Stepwise replacements in an antibody Fv against a Cro protein

The target is the Cro protein from Ruthgordonvirinae, or possibly one domain of it: MQHGKPAILRVNQDAVRQGMKRKRIPNFDVLAERLSVSRATIYRTVTGSDTPNPAVLAGLHLWLGIPWTRLLVAEDPNVDTASERLAS

The starting Fv, with variable domains VH and VL: VH: QVQLVQSGAEVKETGESLNISCKVSGNKFSKHYYSWVRQMPGNGLEWMGRIYQSFGDLNYRPSFQGHVTISADKSTSTAYLQWRSLKASDTAMYYCARSELPKDKDGNYGFNMAIWGQGTMVTVSS VL: EIVMTQSPLTLPVTPGAPASISCRSSQSLLDSDGAELLDWYLQKPGQSPQLLIYLVSNRFSGVPDRFSGSGSGTDFTLKISRVEAEDVGVYYCMQDLKAVDFGQGTRLEIK

Predicted structure:
């Protein structure tokens, strides 16, 4: 039996939004082109509908200049949602 | 049983502004894309753009970029299409549509416009 | 912009007969995940459009199994195995790889 659920990796949407503005990327279609992934993969990674795609994470870090500590959020599914806002 | 209910028909003159609305019943308004599609009299369908409200992802067909504004209001579950200055060529039926992202058997998603509003007829006289 | 070209533009069909509508795109509709972003819509007279087929060949919920989609690359086909009176309307293919482009439409008529 499972005692608790494993931690969930999420993307900081505000960090992505700010990175896109800084690089003058107007929407997910352009972001997908810049990162060489599909729009669907961007959508699922950024909105949290699926486990974050490693290629998207790498592209967001490398080409949008988003530090890992701002980009990545660890979510603990065993506690309330207030705790999941803390990146560290 | 999601429904998209659009604002009523409009009769306008060139140079006027206009804001038409698409109110969405049901939950998860913020977690879907909403598109606007134009149909000029006797013609086919033309996609104008779409918005994903919760992130603010907004994409326009280039020919409409700068001529219309697509927006959404989470508190009223309403998507909007706005003109600052109407042209006679803006006379058309305007549909809003919500994407339902069904998976295929391989786990791929589309951005399929599965739920449509009833349409808003806009008539612009010169 | 991806040009979507349908043929025929008008399709008169005897009730009960099969129908076939062609859609050709000016470039491949394959995305980087291997999905082909091609849908089919029907607009019945006086109604809003309705989704029939998504991702080339997947029938949307409630669509009768007499409708089928096929194709790959730049060539796609919608088939109706036995046309019924309620199938009258304009059929559009649509790509969603880059922005959204509809075909010009195929008007299906009963003769």
């Amino acid at each position: 039996m499972q005692h608790g659920k494993p931690a969930i990796l999420r993307v900081n949407q505000d960090a992505v939004r700010q990175g896109m503005k800084r690089k003058r990327i107007p929407n997910f279609d352009v972001l997908a082109e810049r990162l060489s992934v599909s729009r669907a993969t961007i959508y699922r990674t950024v909105t949290g509908s699926d486990t974050p795609n490693p290629a998207v994470l790498a592209g967001l870090h490398l080409w949008l200049g988003i530090p890992w500590t701002r980009l990545l959020v660890a979510e603990d599914p065993n506690v309330d949602t207030a705790s999941e806002r803390l990146a560290s | 049983q999601v429904q998209l209910v659009q604002s009523g028909a409009e009769v306008k003159e060139t140079g006027e502004s206009l804001n038409i609305s698409c109110k969405v019943s049901g939950n998860k308004f913020s977690k879907h894309y909403y598109s606007w599609v134009r149909q000029m009299p006797g013609n086919g369908l033309e996609w104008m753009g779409r918005i994903y409200q919760s992130f603010g992802d907004l994409n326009y067909r280039p020919s409409f970029q700068g001529h219309v504004t697509i927006s959404a209001d989470k508190s009223t579950s309403t998507a909007y299409l706005q003109w600052r200055s109407l042209k006679a060529s803006d006379t058309a039926m305007y549909y809003c549509a919500r994407s339902e992202l069904p998976k295929d058997k391989d786990g791929n998603y589309g951005f399929n416009m599965a739920i449509w509003g009833q349409g808003t007829m806009v008539t612009v006289s010169s | 912009e991806i040009v979507m070209t349908q043929s025929p533009l008008t399709l008169p069909v005897t009730p009960g007969a099969p129908a076939s509508i062609s859609c050709r795109s000016s470039q491949s509709l394959l995305d980087s995940d291997g999905a082909e972003l091609l849908d089919w819509y029907l607009q019945k007279p006086g109604q809003s459009p309705q989704l029939l087929i998504y991702l080339v060949s997947n029938r949307f919920s409630g669509v009768p199994d007499r409708f089928s989609g096929s194709g790959s690359g730049t060539d796609f086909t919608l088939k109706i195995s036995r046309v019924e009176a309620e199938d009258v309307g304009v059929y559009y293919c649509m790509q969603d790889l880059k922005a959204v482009d509809f075909g010009q439409g195929t008007r299906l008529e009963i003769k």

The site includes helical residues from Q13 to M20, helical F28 and D29, and a helical stretch from R39 to T47, along with loop residues such as N27, V37, S38 and D50. Fv residues always carry a VH or VL label, and unlabelled residues are the target's. Numbering is sequential along each chain and follows no antibody scheme.

All structures and binding outcomes here are computer predictions, not measurements. Each step modifies the template, meaning the best design so far, and is judged against it.

1. VL D31Y replaces a CDR-L1 aspartate that rests against S38. The replacement is predicted to weaken binding. The variant has no reliable pose, so its contacts cannot be read, but a large neutral ring may be a poor substitute for a small acid here.

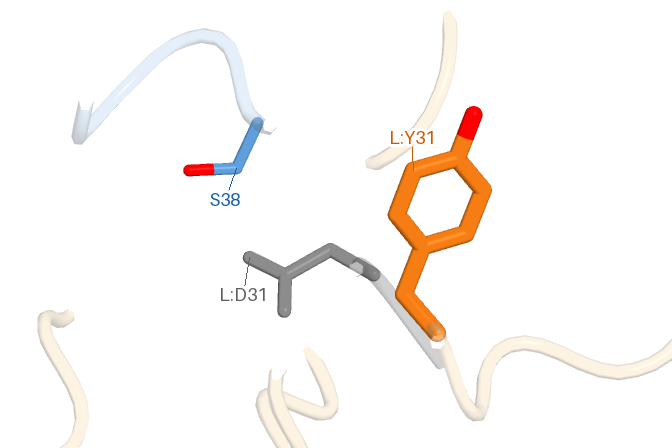
VL D31Y beside S38, with the designs superimposed, the old side chain in gray, the new one in orange and the target in blue. In every panel, a dashed line is a polar contact in that particular model; some don't hold up in repeat predictions, and the text doesn't count them.

2. VH Y33F and VH Y109Q change tyrosines that lie against Y43 and R44, respectively. Benchmarked against the template, the variant ranks higher for predicted binding, and both replacements are kept. VH F33 still meets Y43 without the hydroxyl, while VH Q109 stays against R44 and adds a backbone hydrogen bond to it. The pose shifts, and VH K103 forms a salt bridge with D50. These polar contacts may help, but neither replacement can be credited alone.

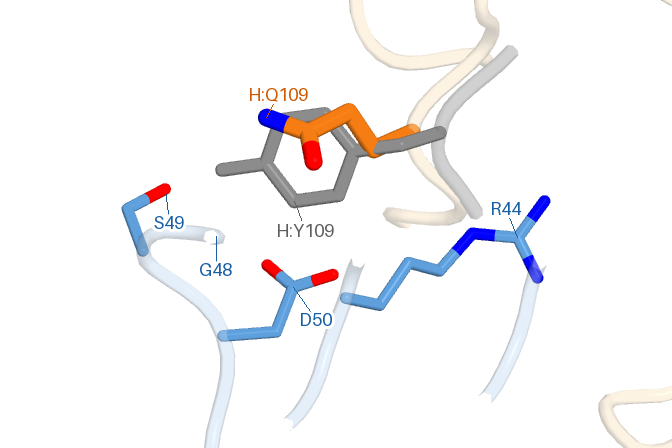
VH Y109Q near R44, G48, S49 and D50, with the designs superimposed.

3. VH D57S shortens a CDR-H2 residue that touches F28 and Y43 and hydrogen bonds to both the F28 backbone and Y43. With this variant, binding is expected to decrease sharply relative to the template. Serine only leans on F28, which suggests that the carboxylate's reach and hydrogen bonds matter.

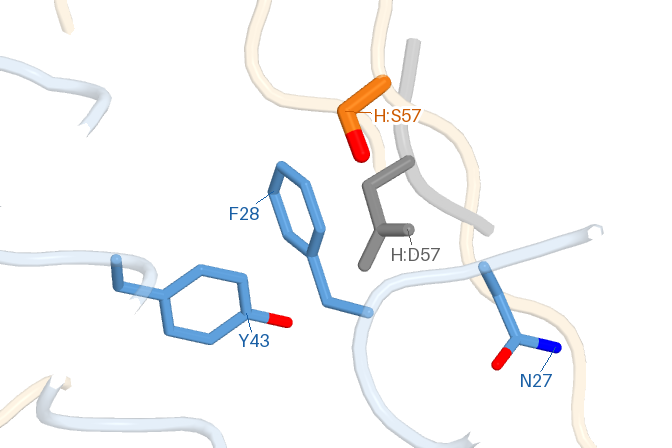
VH D57S with N27, F28 and Y43.

4. VH R50V removes a positive charge close to the similarly charged R39. Alongside it, VL D33G removes an aspartate that hydrogen bonds to T41 and N53 and forms a salt bridge with R44. After these replacements, the Fv shows a large loss in predicted affinity, and its placement becomes uncertain. Losing the aspartate's polar network may outweigh any relief of repulsion, although the two effects are not separated.

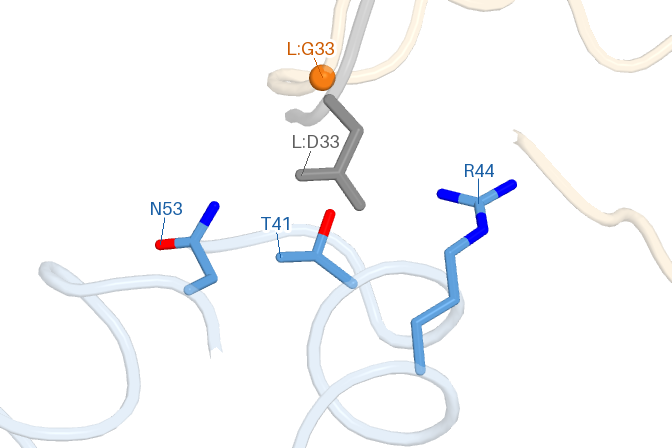
VL D33G near T41, R44 and N53, with the designs superimposed.

5. VH F55E replaces the CDR-H2 ring nestled among Q13, V16, R17, M20, F28 and V46, at a position whose backbone also hydrogen bonds to R17. Predicted binding goes down steeply, and no dependable pose emerges. This pocket is largely hydrophobic, so burying a carboxylate in it is probably costly, even with R17 nearby.

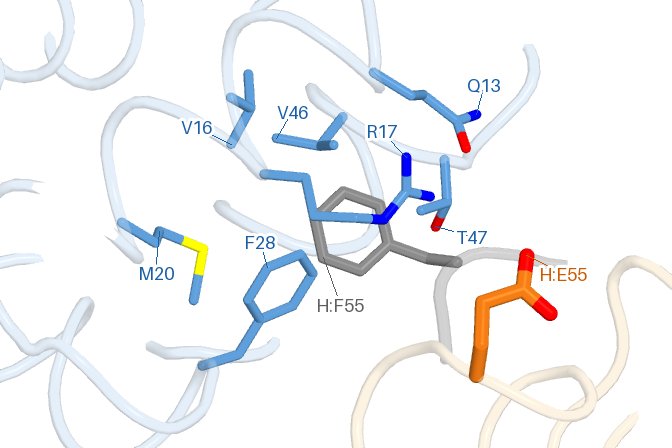
VH F55E among Q13, V16, R17, M20, F28, V46 and T47, with the designs superimposed.

6. VL D31T changes an aspartate that, in the current template, touches A40 and forms a salt bridge with R44. The replacement greatly weakens predicted binding and leaves the pose unresolved. Threonine is close to aspartate in size, so bulk is an unlikely explanation. Like tyrosine in step 1, it lacks the negative charge that seems to suit this basic surface.

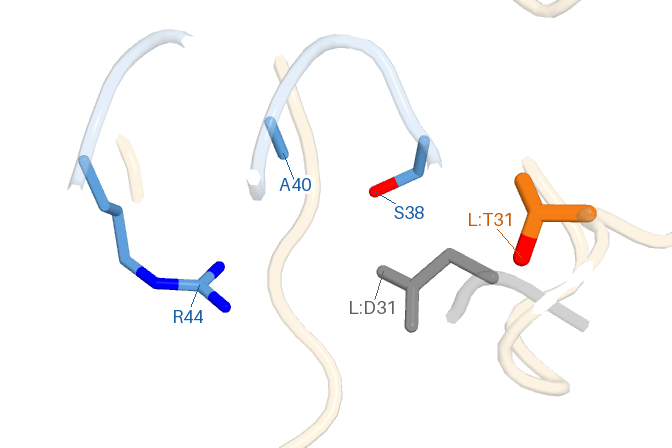
VL D31T with S38, A40 and R44.

7. VL D96R reverses the charge of a CDR-L3 residue that holds R39 through a salt bridge and a backbone hydrogen bond. Against the template, the variant ranks far lower for predicted binding. No pose can be trusted, but setting arginine against arginine likely turns attraction into repulsion.

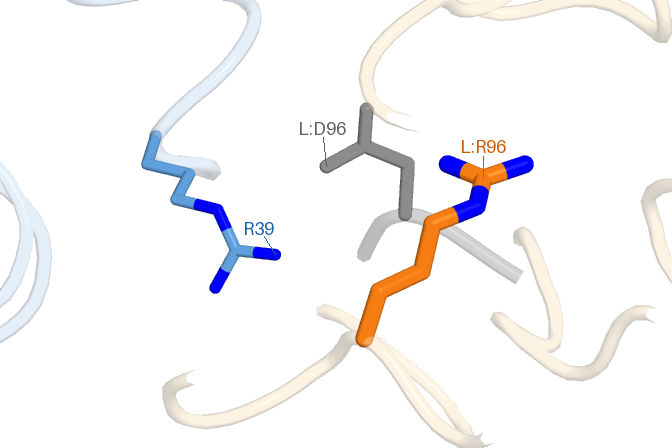
VL D96R beside R39.

8. VL V100E puts an acid at a CDR-L3 position that only grazes R39. Binding is expected to decrease relative to the template. The glutamate does form a salt bridge with R39, but contacts rearrange elsewhere: VH F55 leaves V46, and VH F111 and VL D31 leave A40. The new ion pair may not repay the disturbed packing and the cost of taking a charge out of water.

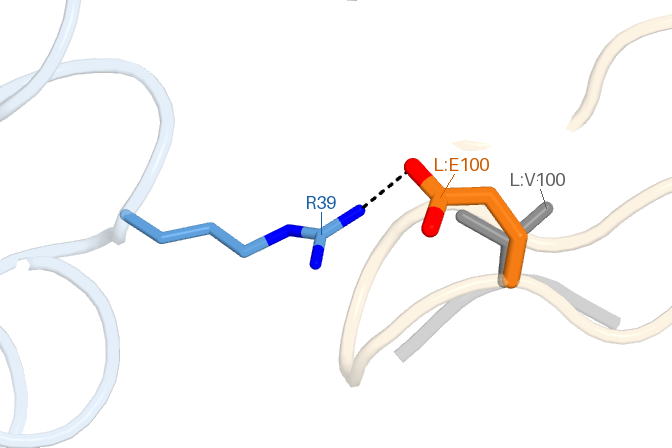
VL V100E beside R39.

9. VL S32A removes the hydroxyl from a CDR-L1 serine that touches V37 and T41 and hydrogen bonds with S38. After the replacement, the Fv shows a gain in predicted affinity, and this variant becomes the template. Alanine sits against V37 and S38 without those hydrogen bonds. The pose shifts, bringing VH Y52 and VH L101 onto Y43, while VH Q109 gives up its packing and backbone bond with R44. A small nonpolar group plausibly suits V37 and lets the Fv settle better.

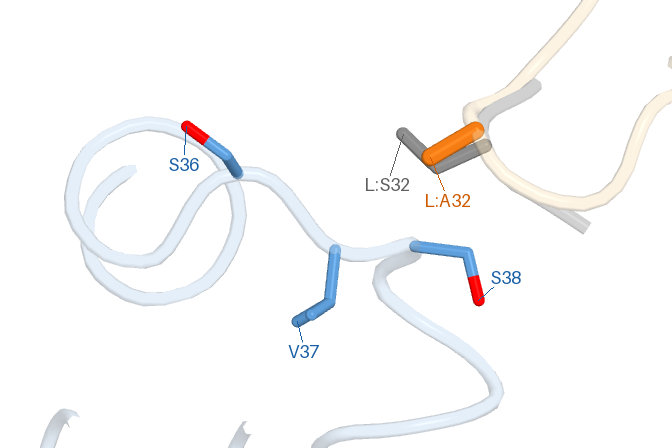
VL S32A near S36, V37 and S38, with the designs superimposed.

10. VH K31N changes a CDR-H1 lysine with no lasting target contact, and VL L97V shortens a CDR-L3 leucine that brushes R39. Predicted binding goes down. The asparagine just reaches Y43, the valine still brushes R39, and VH Q109 picks up A40. These minor changes do not explain the loss.

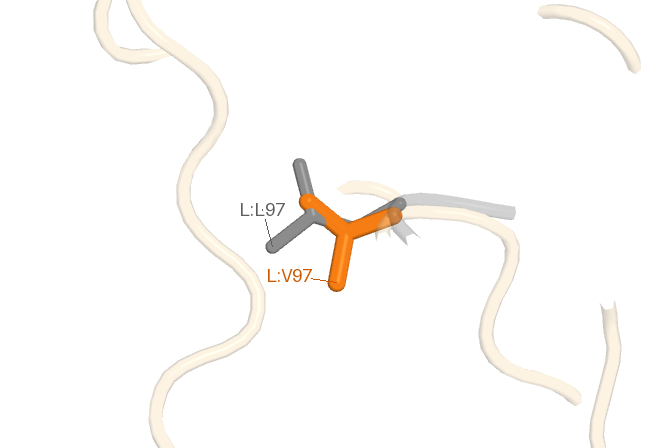
VL L97V, with no target residue near enough to be drawn.

11. VH K31N now replaces the same lysine, which has no regular partner, on its own. It is predicted to weaken binding, so the loss in step 10 need not involve VL L97V. The asparagine again skims Y43, and the salt bridge from VH K103 to D50 disappears. The effect may be indirect, through the seating of neighbouring loops.

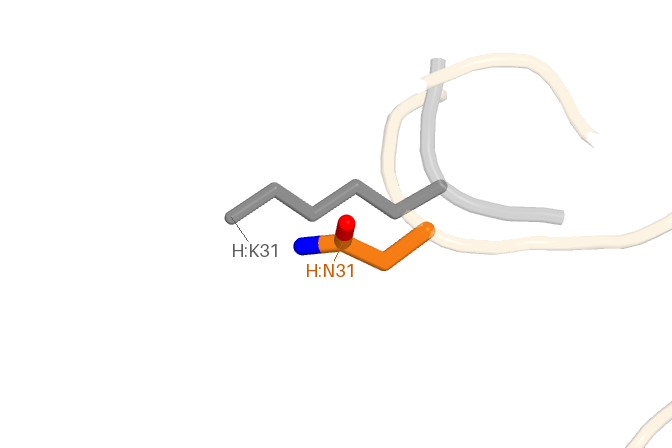
VH K31N, with no target residue within drawing range.

12. VL A99L enlarges a CDR-L3 alanine that lightly touches D29. Benchmarked against the template, the variant ranks lower for predicted binding. Leucine makes no closer contact, and although VH D57 gains a hydrogen bond to Y43, VH L101 slips off that ring. Extra hydrophobic bulk probably has little to offer beside an acid.

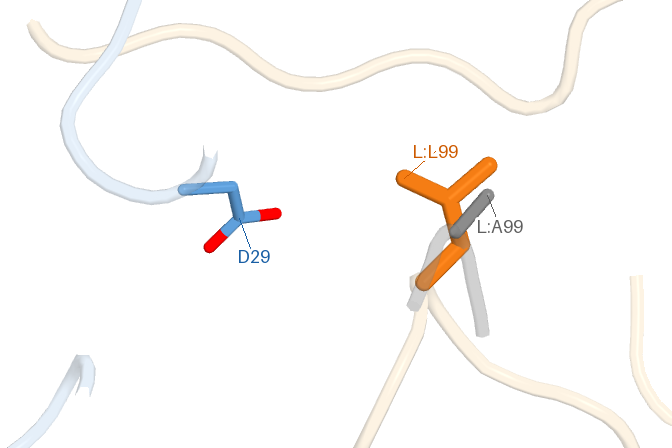
VL A99L beside D29.

13. VH D57S and VL A99L come together. The aspartate now lies against N27 and F28 and hydrogen bonds to the F28 backbone, while the alanine is at the edge of D29. Binding is expected to decrease. Serine keeps the bond to F28, but leucine finds no stable partner. VH L58 gains backbone bonds to P26 and N27 as VH F55 loses R17 hydrogen bonding and M20 packing. CDR-H2 seems to trade part of its pocket for loop contacts.

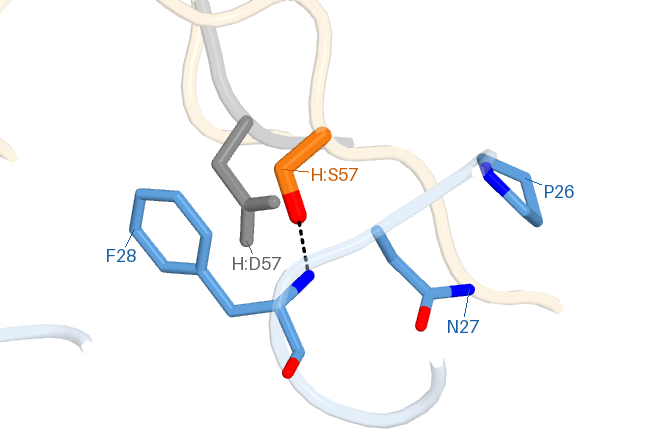
VH D57S with P26, N27 and F28.

14. VH S99E adds an acid at a CDR-H3 position with no consistent target contact. After the replacement, the Fv shows a loss in predicted affinity. The glutamate pairs with R39, but VH K103 parts from D50 and VL A32 from S38. As in step 8, another acid for R39, which VL D96 already engages, appears to cost more than it brings.

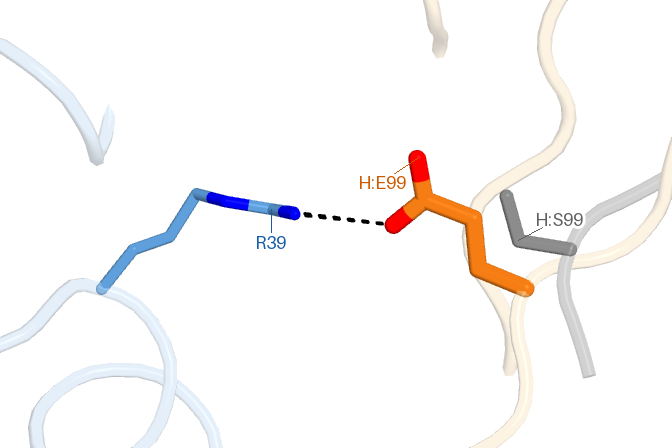
VH S99E beside R39.

15. VH K103R changes the lysine that pairs with D50 near the positive R44, and VL D31K reverses the charge of the aspartate resting on S38. Predicted binding falls a long way. The arginine keeps the D50 bridge and presses against R44, while the new lysine scarcely reaches S38 and VL A32 loses V37 and S38. Given steps 1 and 6, removing the acid is the likelier cause, but VH K103R is not tested alone.

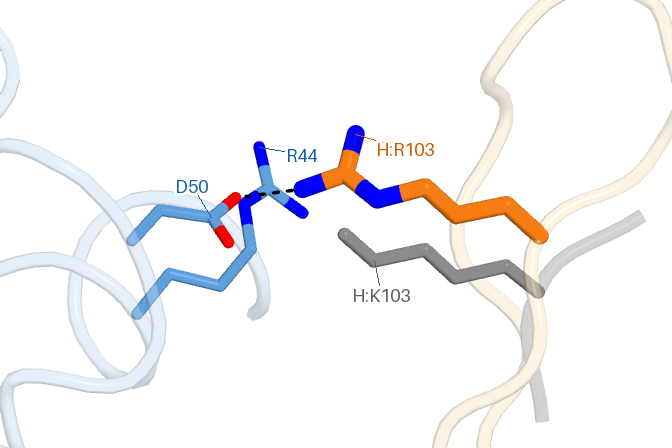
VH K103R with R44 and D50.

16. VH F111W enlarges a CDR-H3 ring lying against R39, A40 and Y43, and VL D96Y replaces the salt bridge partner of R39. Together they greatly weaken predicted binding. Tryptophan touches only R39, and tyrosine keeps the backbone hydrogen bond but cannot form the ion pair. Poorer packing, the missing charge or both could be responsible.

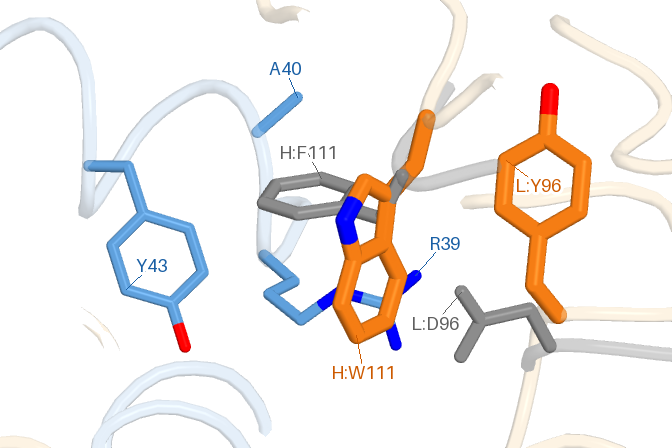
VH F111W and VL D96Y with R39, A40 and Y43.

17. VH D57S returns alone, replacing the aspartate that touches N27 and F28 and bonds to the F28 backbone. The variant ranks lower than the template for predicted binding, though less drastically than in step 3. Serine keeps that bond here, which may soften the loss. VH F55 again loses its R17 bond and M20 contact, so that rearrangement in step 13 does not require VL A99L. Aspartate probably helps hold CDR-H2 in place.

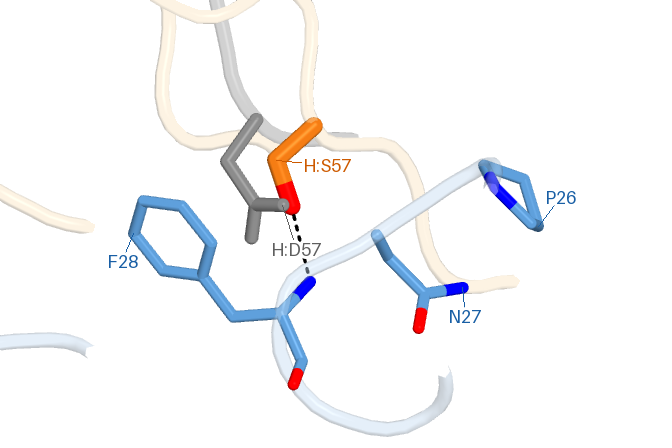
VH D57S near P26, N27 and F28.

18. VH Y52L replaces a CDR-H2 tyrosine that lies against Y43 and T47. Binding is expected to increase relative to the template, and the replacement is kept. Leucine contacts both F28 and Y43. VH K31 now hydrogen bonds to Y43 and the T47 backbone, and the VL L97 backbone bonds to R39. The compact hydrophobic side chain likely fits these rings better and lets neighbouring loops approach.

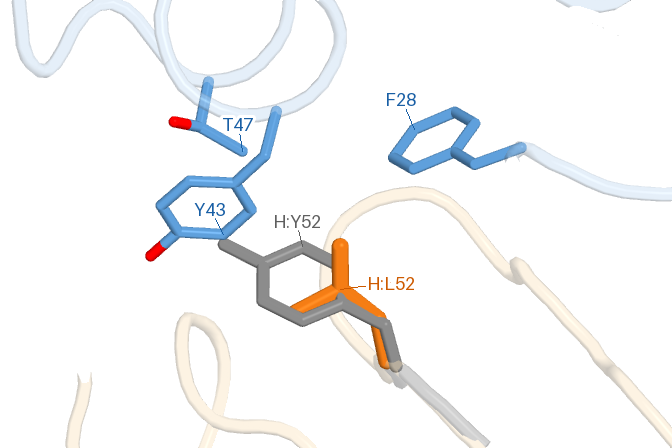
VH Y52L with F28, Y43 and T47.

The best design overall carries VH Y33F, VH Y52L, VH Y109Q and VL S32A. It is predicted to bind far better than the starting Fv, with a confidently modelled interface.

Its sequence: VH: QVQLVQSGAEVKETGESLNISCKVSGNKFSKHFYSWVRQMPGNGLEWMGRILQSFGDLNYRPSFQGHVTISADKSTSTAYLQWRSLKASDTAMYYCARSELPKDKDGNQGFNMAIWGQGTMVTVSS VL: EIVMTQSPLTLPVTPGAPASISCRSSQSLLDADGAELLDWYLQKPGQSPQLLIYLVSNRFSGVPDRFSGSGSGTDFTLKISRVEAEDVGVYYCMQDLKAVDFGQGTRLEIK

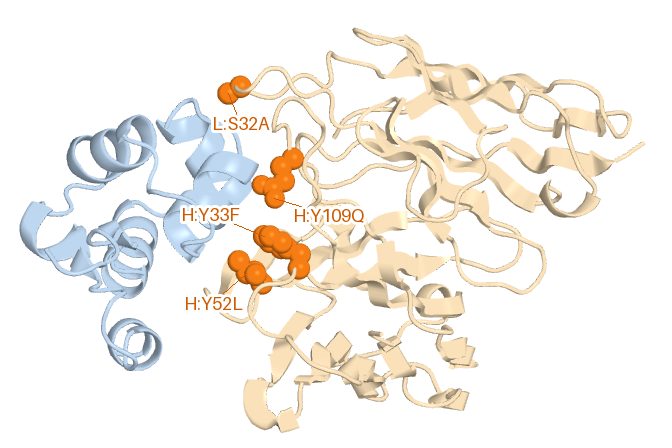
The final complex, with the target in pale blue, the Fv in pale orange and side chains that differ from the start as orange spheres.

For this target, the predictions favor a hydrophobic core of well-fitted side chains. VH F55 fills the pocket around V16, M20, F28 and V46, leucine at VH 52 spans F28 and Y43, and VH F33, VH L101 and VH F111 also cover Y43. Alanine at VL 32 suits V37.

Around that core, they favor aspartate at VL 96 for R39, at VL 31 beside S38 and at VH 57 for the F28 backbone. VL D33 and VH Q109 engage R44, although both are tested only in paired replacements. Lysine is preferred over asparagine at VH 31, and VH K103 supplies a partner for D50.

The predictions argue against charge in the VH F55 pocket, removing or reversing the established acids, extra bulk at VL 99, and added glutamates facing R39. A new salt bridge does not ensure better predicted binding, so judge each replacement by what happens across the whole interface.